The surface covered by this nanobody lay on an Rrf2 family transcriptional regulator from Phycisphaerae, possibly one domain of the full protein. It combined short strands, loops and parts of helices, offering exposed backbone among many charged side chains. All structures and binding outcomes here were predicted by computation, and none was measured.

Target sequence: MRLGRASSYAIFATAHLAQHMNGKPIQGRDIAEACGVPAGHLLKILQQLVRAQILSSERGPAGGFLLRKGARDITLLEIVEAIDGPISGDLQLRKVADEKEPTRRRLELTCRQVANHTRDVLRKADIAQLAGLR

Starting nanobody: QVQLVESGGGSVQAGGSLRLSCAASGSTFGIILMGWYRQAPGKQRELVAAILRNGYPGYADFVKGRFTISRDNAKNTVYLQMNSLKPEDTAVYYCKAYKLKDDDPHQVESYWGQGTQVTVSS

Predicted starting complex, target first:
């Protein structure tokens, strides 16, 4: 499994916010410039993080985006799932296959184990660690 | 809807200490971030320190460990302990709060206090 491009940008943008002081909002264009991505793409990502209550926003010319909670309380898991949806081991097989077939059952078990391990790793990683903050 | 009242300003000799307080009243539910800004004569207002509701603090570089921000959630009050004060710290200090909007909790609006004067003599 690899992180999607949008999830990677979301993690970098959140770390940038954490590194550059949470006392005032940072404008989306400034975050996009720091991340090296087009502003329109990053704005959509930032809005997803706002909907997930990882960030908040302030409107107006002095406005922008801010962390809604401390960097230590923001996990990589919640960022990835806010952008890409829940990490699950669900198979992409159509229901024409017998649900009791032994190969299908073994594959389902393995996929759920992979998903669970991935979630555990991402749950233990937080923005403070990535941003080099205490 | 939110009223911020600063106190604790005054005059002190260089090397001295002051503790500022900012009490929030009114519709204080939903305040997620409170902090201090300062404005010296002829200069723009600048961030000094801020603290999230969960106690996570942030400081401007010029603070260099001299100031400590803290909060008492039961009193809706934040404090700025200012130690090793320098004449350059002379300014009006303003409290600012960011509150989640009642009708859209994804967004914040901000409120300012009236300010309290801090004067540090050589």
């Amino acid at each position: 499994m690899r992180l999607g491009r949008a999830s990677s940008y979301a993690i970098f943008a959140t770390a940038h916010l954490a590194q550059h002081m949470n006392g005032k909002p940072i404008q989306g264009r400034d975050i996009a410039e720091a991340c090296g991505v087009p502003a329109g793409h990053l704005l959509k990502i930032l809005q997803q993080l706002v909907r997930a209550q990882i960030l908040s926003s302030e409107r107006g010319p002095a406005g922008g985006f801010l962390l809604r909670k401390g960097a230590r309380d923001i996990t990589l898991l919640e960022i990835v799932e806010a952008i890409d949806g829940p990490i699950s081991g669900d198979l992409q097989l159509r229901k024409v296959a017998d649900e009791k077939e032994p190969t299908r059952r073994r594959l389902e078990l393995t996929c759920r184990q992979v998903a669970n391990h991935t979630r555990d790793v991402l749950r233990k990683a937080d923005i403070a660690q990535l941003a080099g903050l205490r | 809807q939110v009223q911020l009242v600063e106190s604790g300003g005054g005059s002190v000799q260089a090397g001295g200490s002051l503790r500022l307080s900012c009490a929030a009243s009114g519709s204080t539910f939903g305040i997620i971030l409170m902090g201090w800004y300062r404005q010296a004569p002829g200069k723009q207002r600048e961030l000094v320190a801020a603290i999230l509701r969960n106690g996570y603090p942030g400081y401007a570089d010029f603070v260099k460990g001299r100031f400590t921000i803290s909060r008492d959630n039961a009193k809706n009050t934040v404090y700025l302990q200012m130690n090793s004060l320098k004449p350059e710290d002379t300014a009006v200090y303003y409290c600012k709060a960011y509150k989640l909007k009642d009708d859209d909790p994804h967004q914040v609006e901000s409120y300012w206090g009236q300010g309290t004067q801090v004067t540090v003599s050589s």

Residues are numbered sequentially along each chain, without an antibody numbering scheme. At the start, the binder's CDR3 paired backbones with target Ser57, its CDR2 lay near target Lys69, Gly70 and Asp73, and its framework residues Tyr37 and Leu47 met target Gly23. Each variant carried swaps in the binder and was compared with the running best, initially the starting design.

The first variant, I32F with H106F, scored far below the start. Binder Ile32 had grazed target Ser56 and Leu66, while binder His106 had rested on target Val50 and Arg51 and paired backbones with Ser57. Phenylalanine adds bulk and lacks histidine's polar nitrogens, but no reliable pose emerged to show what mattered.

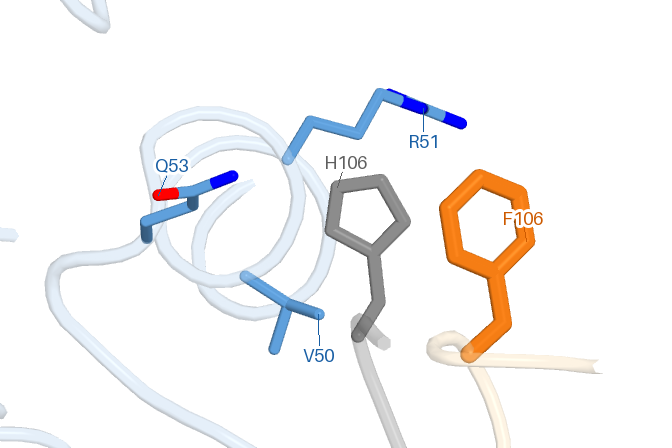
H106F overlaid on the earlier pose near target Val50, Arg51 and Gln53, with the old side chain gray, the new one orange and target residues blue. Each close-up shows one of several predicted models, with close polar atoms joined by dashes; only those that persist from model to model count as bonds in the text.

A50L and Y98F were predicted to destabilize the complex severely, leaving no dependable model. Binder Ala50 had sat against target Gly23, and binder Tyr98 against target Pro25 and Glu58. Leucine may have crowded the loop, or the tyrosine hydroxyl may have been missed.

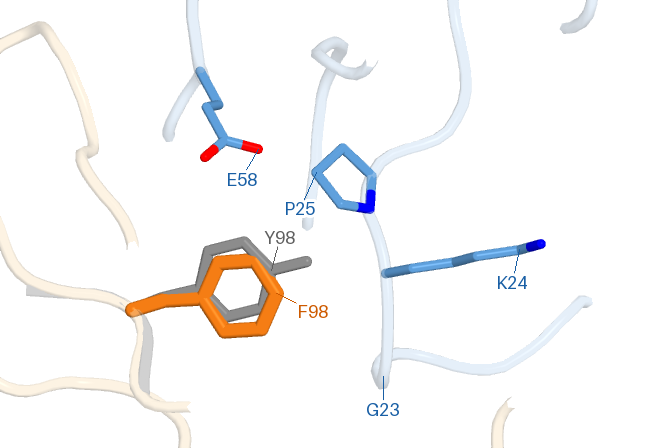
Y98F overlaid on the earlier pose near target Gly23, Pro25 and Glu58.

Pairing Y98E with H106F also underperformed badly in silico. The first swap replaced a ring that had lain on target Glu58 with a like charge, a plausible penalty. However, the pose was uncertain and H106F shared the blame.

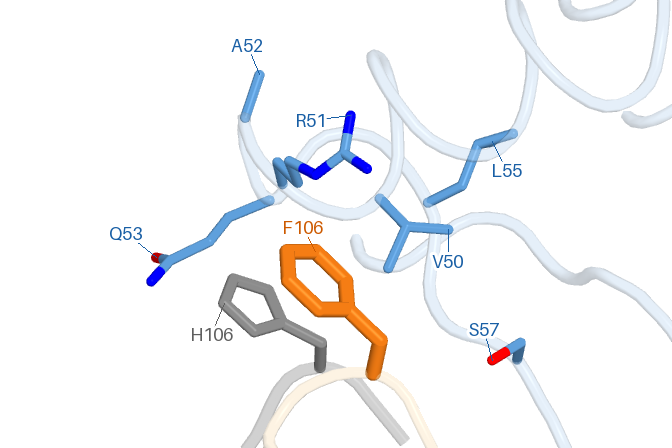
H106F overlaid on the earlier pose near target Val50, Arg51 and Ser57.

N54F with Q107Y was predicted to be tolerated, scoring level with the start, which remained the running best. Binder Phe54 gave up a hydrogen bond to target Asp73 and settled against Arg68, Lys69 and Gly70. Binder Tyr107 still leaned on target Arg59 but no longer hydrogen-bonded to it. New packing apparently offset the lost polar contacts.

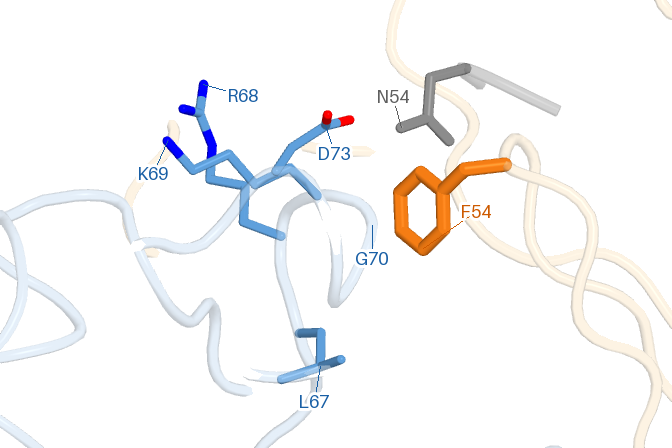
N54F beside target Arg68, Lys69, Gly70 and Asp73.

The combination L33N, P105W and S110A was predicted to be highly damaging. The original binder residues had, respectively, touched target Gly23, bonded through backbone to Arg68 and hydrogen-bonded to Glu58. Alanine cannot supply serine's hydroxyl, but without a trustworthy pose no swap could be singled out.

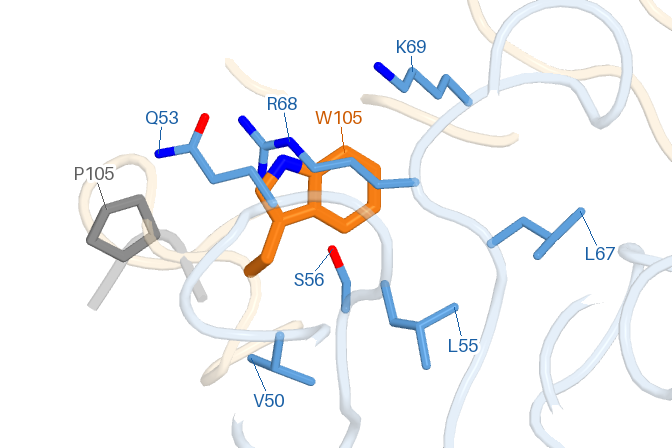
P105W overlaid on the earlier pose near target Ser56, Leu67 and Arg68.

L33I, Y98F and E109F together scored below the start, and their placement was uncertain. Binder Leu33 had met target Gly23, and binder Glu109 had only brushed target Glu58. This was a second setback involving Y98F, though again with other swaps present.

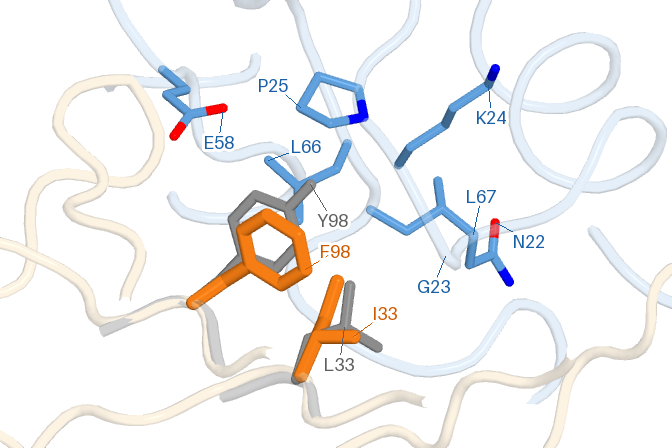
Y98F and L33I overlaid on the earlier pose near target Gly23, Pro25 and Glu58.

A variant with L33I, L52Y and D102E far outperformed the start in silico and became the running best. Binder Leu52 had rested only on target Lys69, whereas Tyr52 spread across Met21 and the stretch from Leu67 to Gly70, hydrogen-bonding to the Leu67 backbone. Binder Ile33 made only glancing contacts, and position 102 had no lasting ones before or after. The broad, polar-tipped ring was the likeliest source of the gain, although it was not tested alone.

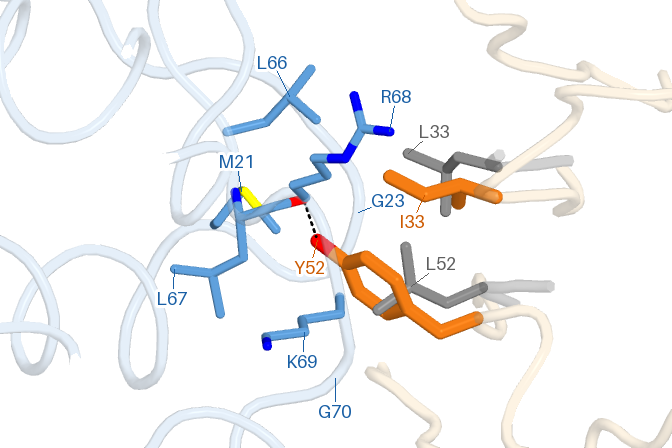
L52Y and L33I beside target Met21, Gly23 and Leu67 through Gly70.

Y52R with Y56R scored below this new running best. Binder Arg52 formed hydrogen bonds to target Asn22 and the backbone from Leu67 to Lys69. Binder Tyr56 had covered target Gly70, Ala71 and Arg72, but its replacement put a positive charge near Arg72. Repulsion and lost aromatic packing probably outweighed the added bonds.

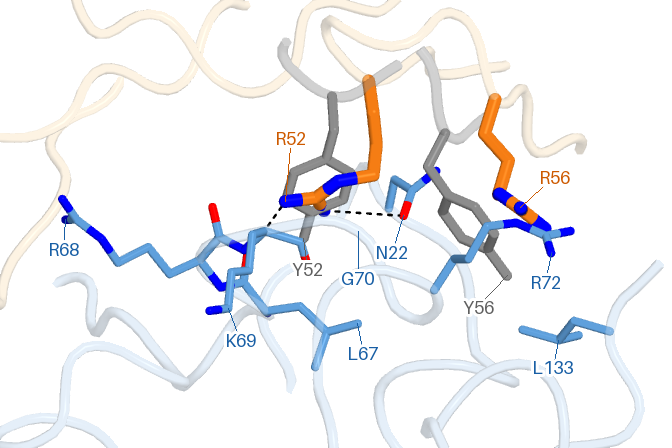
Y52R and Y56R beside target Asn22, Leu67 through Gly70, and Arg72.

I33Y, A50P and V108T were predicted to be strongly destabilizing. Binder Tyr33 pressed on target Gly23, Pro50 lost alanine's light touch on that loop, and Thr108 kept the pairing with target Ser57 while exchanging packing on Glu58 for another hydrogen bond. These modest changes did not explain so large a drop, though proline may have strained its strand.

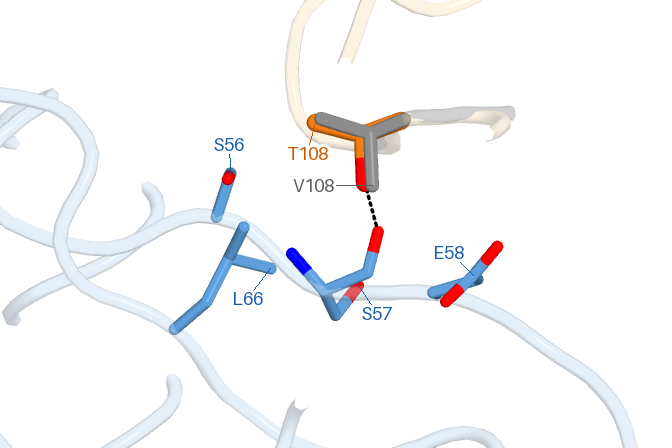
V108T beside target Ser56, Ser57, Glu58 and Leu66.

With Y52R, N54Y and Y56E, the binder underperformed in silico. Its Arg52 kept the bond to target Leu67 but covered less surface, Tyr54 lost the bond to target Asp73, and Glu56 scarcely reached target Arg72. Neither charge had improved on tyrosine at position 56, although both came alongside Y52R.

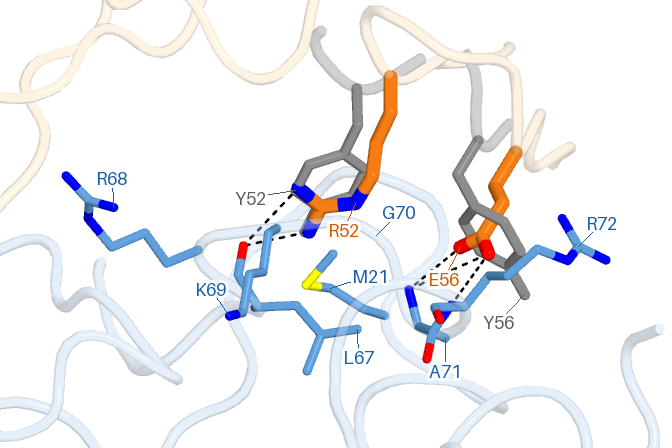
Y52R and Y56E beside target Met21 and Leu67 through Arg72.

N54Y with G58S was predicted to be damaging. Binder Tyr54 again found no steady partner in place of target Asp73. Binder Ser58 gained a hydrogen bond to target Asn22, but the backbone of neighboring binder Tyr59 lost one, so that exchange may have brought little.

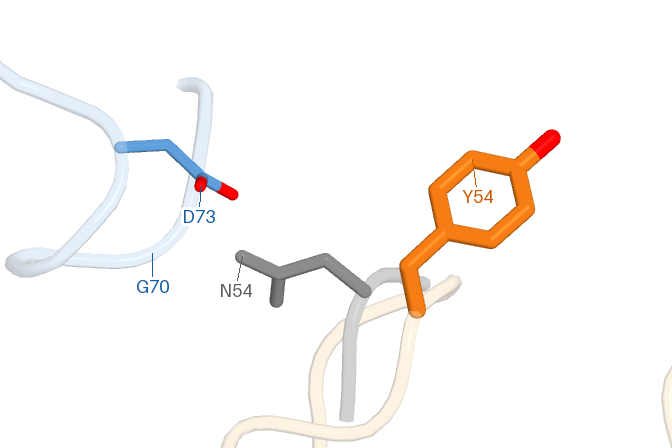
N54Y near target Gly70 and Asp73.

G55Q and Y56G scored below the running best. Binder Gln55 reached target Gly70 and Ala71 and bonded to the Ala71 backbone, while binder Gly56 barely met target Arg72. The flexible glutamine seemed an incomplete substitute for the lost ring.

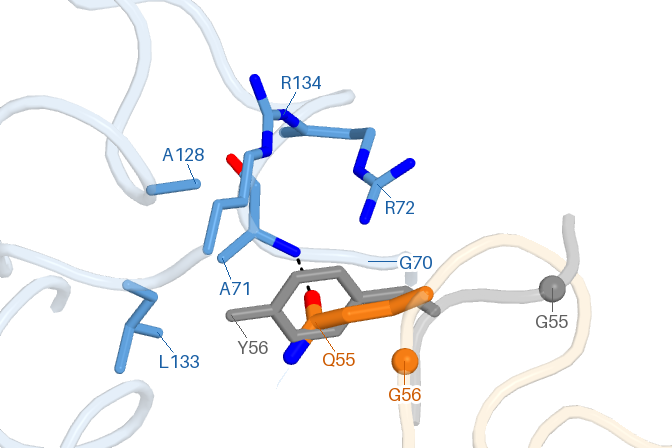
Y56G and G55Q beside target Gly70, Ala71 and Arg72.

Introducing I32Y, I33N and G55D was predicted to destabilize the complex greatly. Binder Ile32 had been lying against target Arg68, while binder Ile33 and Gly55 made only faint contacts. No credible pose remained, so the cause was unresolved.

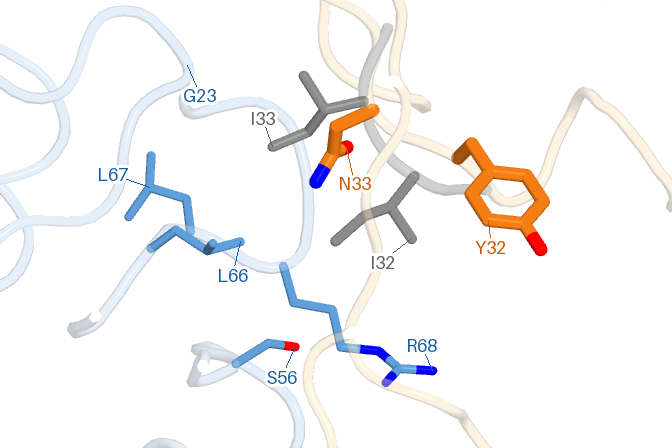
I32Y and I33N overlaid on the earlier pose near target Gly23, Leu66 and Arg68.

Y52H with Y56K fell far below the running best in silico and could not be placed with confidence. It removed both binder tyrosines that had covered target Leu67 through Arg72. Histidine offers a smaller ring, and lysine could have been repelled by that basic stretch.

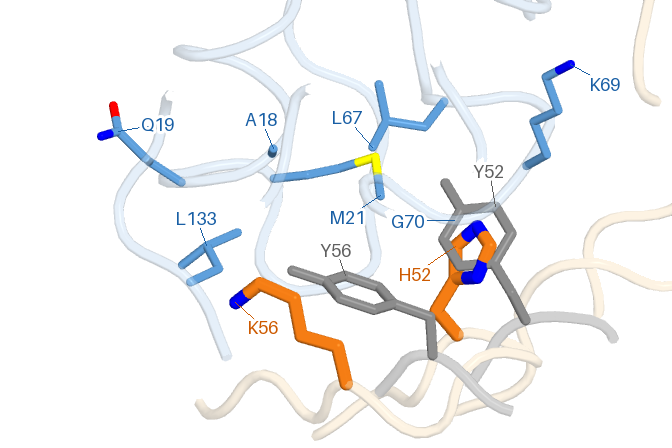
Y52H and Y56K near target Met21, Leu67, Lys69 and Gly70.

I32F and Y52F were predicted to be very damaging, again without a reliable pose. Binder Phe52 lacked the hydroxyl available for bonding to target Leu67, and binder Phe32 added bulk where isoleucine had met target Arg68. Every variant with a ring at position 32 had fared poorly, so the hydroxyl was not necessarily responsible.

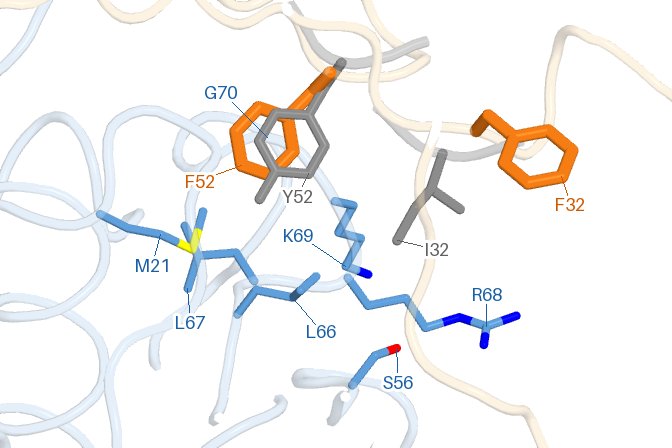
Y52F and I32F overlaid on the earlier pose near target Met21, Leu67 and Arg68.

The set I32S, L100D and S110P underperformed in silico. Binder Ile32 and Leu100 had both packed against target Arg68; now Ser32 made no lasting contact and Asp100 formed a salt bridge with it. Binder Pro110 touched target Glu58 without serine's hydrogen bond. An exposed ion pair may have been worth less than the contacts surrendered.

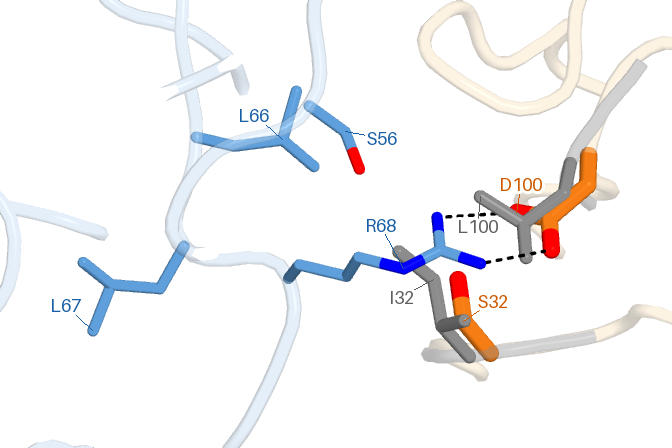
I32S and L100D beside target Ser56, Leu66 and Arg68.

N54S with P105K was predicted to be advantageous and became the running best. Binder Ser54 only grazed target Asp73, and binder Lys105 only grazed target Arg68, where their predecessors had made hydrogen bonds. Binder Tyr56 gained packing on target Arg134, but the contacts did not otherwise account for the improvement.

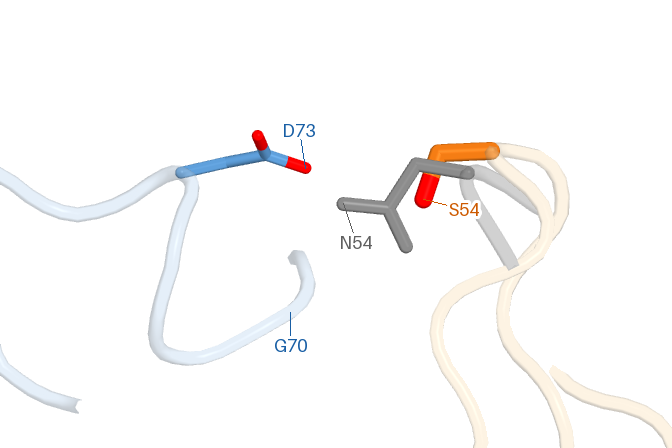
N54S near target Gly70 and Asp73.

I33L and G58E scored above that design and were kept. The restored binder Leu33 brushed target Met21, and binder Glu58 lightly touched target Met21, Asn22 and Gly23. Binder Tyr37 and Leu47 regained their hold on target Gly23, suggesting that the loop sat better against the framework. The gain came even though binder Tyr52 lost its bond to target Leu67 and binder Tyr98 its packing on target Glu58.

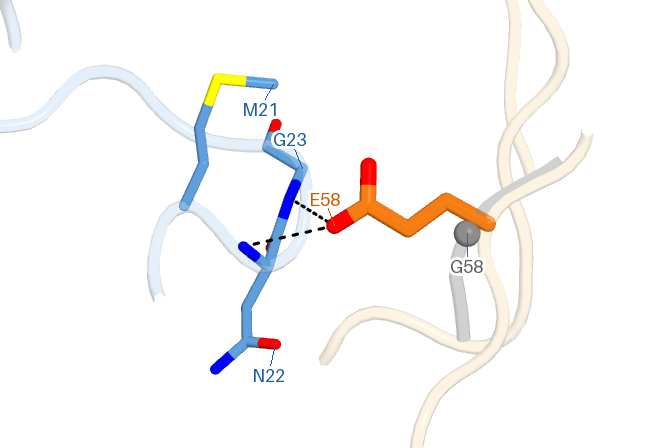
G58E beside target Met21, Asn22 and Gly23.

This design was the overall best, scoring far above the start with a confidently modelled interface. It carried L52Y, N54S, G58E, D102E and P105K.

Final nanobody: QVQLVESGGGSVQAGGSLRLSCAASGSTFGIILMGWYRQAPGKQRELVAAIYRSGYPEYADFVKGRFTISRDNAKNTVYLQMNSLKPEDTAVYYCKAYKLKEDDKHQVESYWGQGTQVTVSS

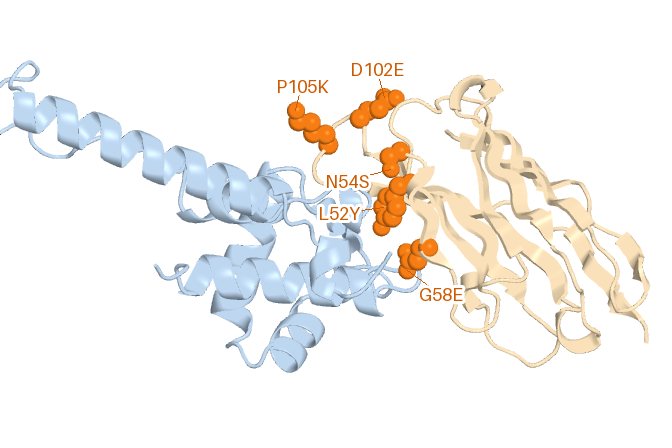
The final complex, with the target pale blue, the binder pale orange and side chains that differ from the start as orange spheres.

For this target, the predictions favored tyrosines at binder positions 52 and 56, spread over the target's Leu67 to Arg72 stretch, and aliphatic Ile32 and Leu100 against target Arg68. They favored a small polar residue at binder position 54, where serine hydrogen-bonded to target Asp73 in the final model. Binder Tyr37, Leu47 and Tyr98 held the target loop around Gly23. Binder His106 and Val108 paired backbones with target Ser57, while polar Gln107 and Ser110 bonded to target Arg59 and Glu58.

The predictions disfavored variants with rings at binder position 32, charges in place of binder Tyr52 and Tyr56, or replacements for binder Ala50, Tyr98 or His106. Because swaps always came in groups, these preferences were inferences. Across them, broad packing over the target's backbone and long basic side chains tended to fare better than an added hydrogen bond or salt bridge.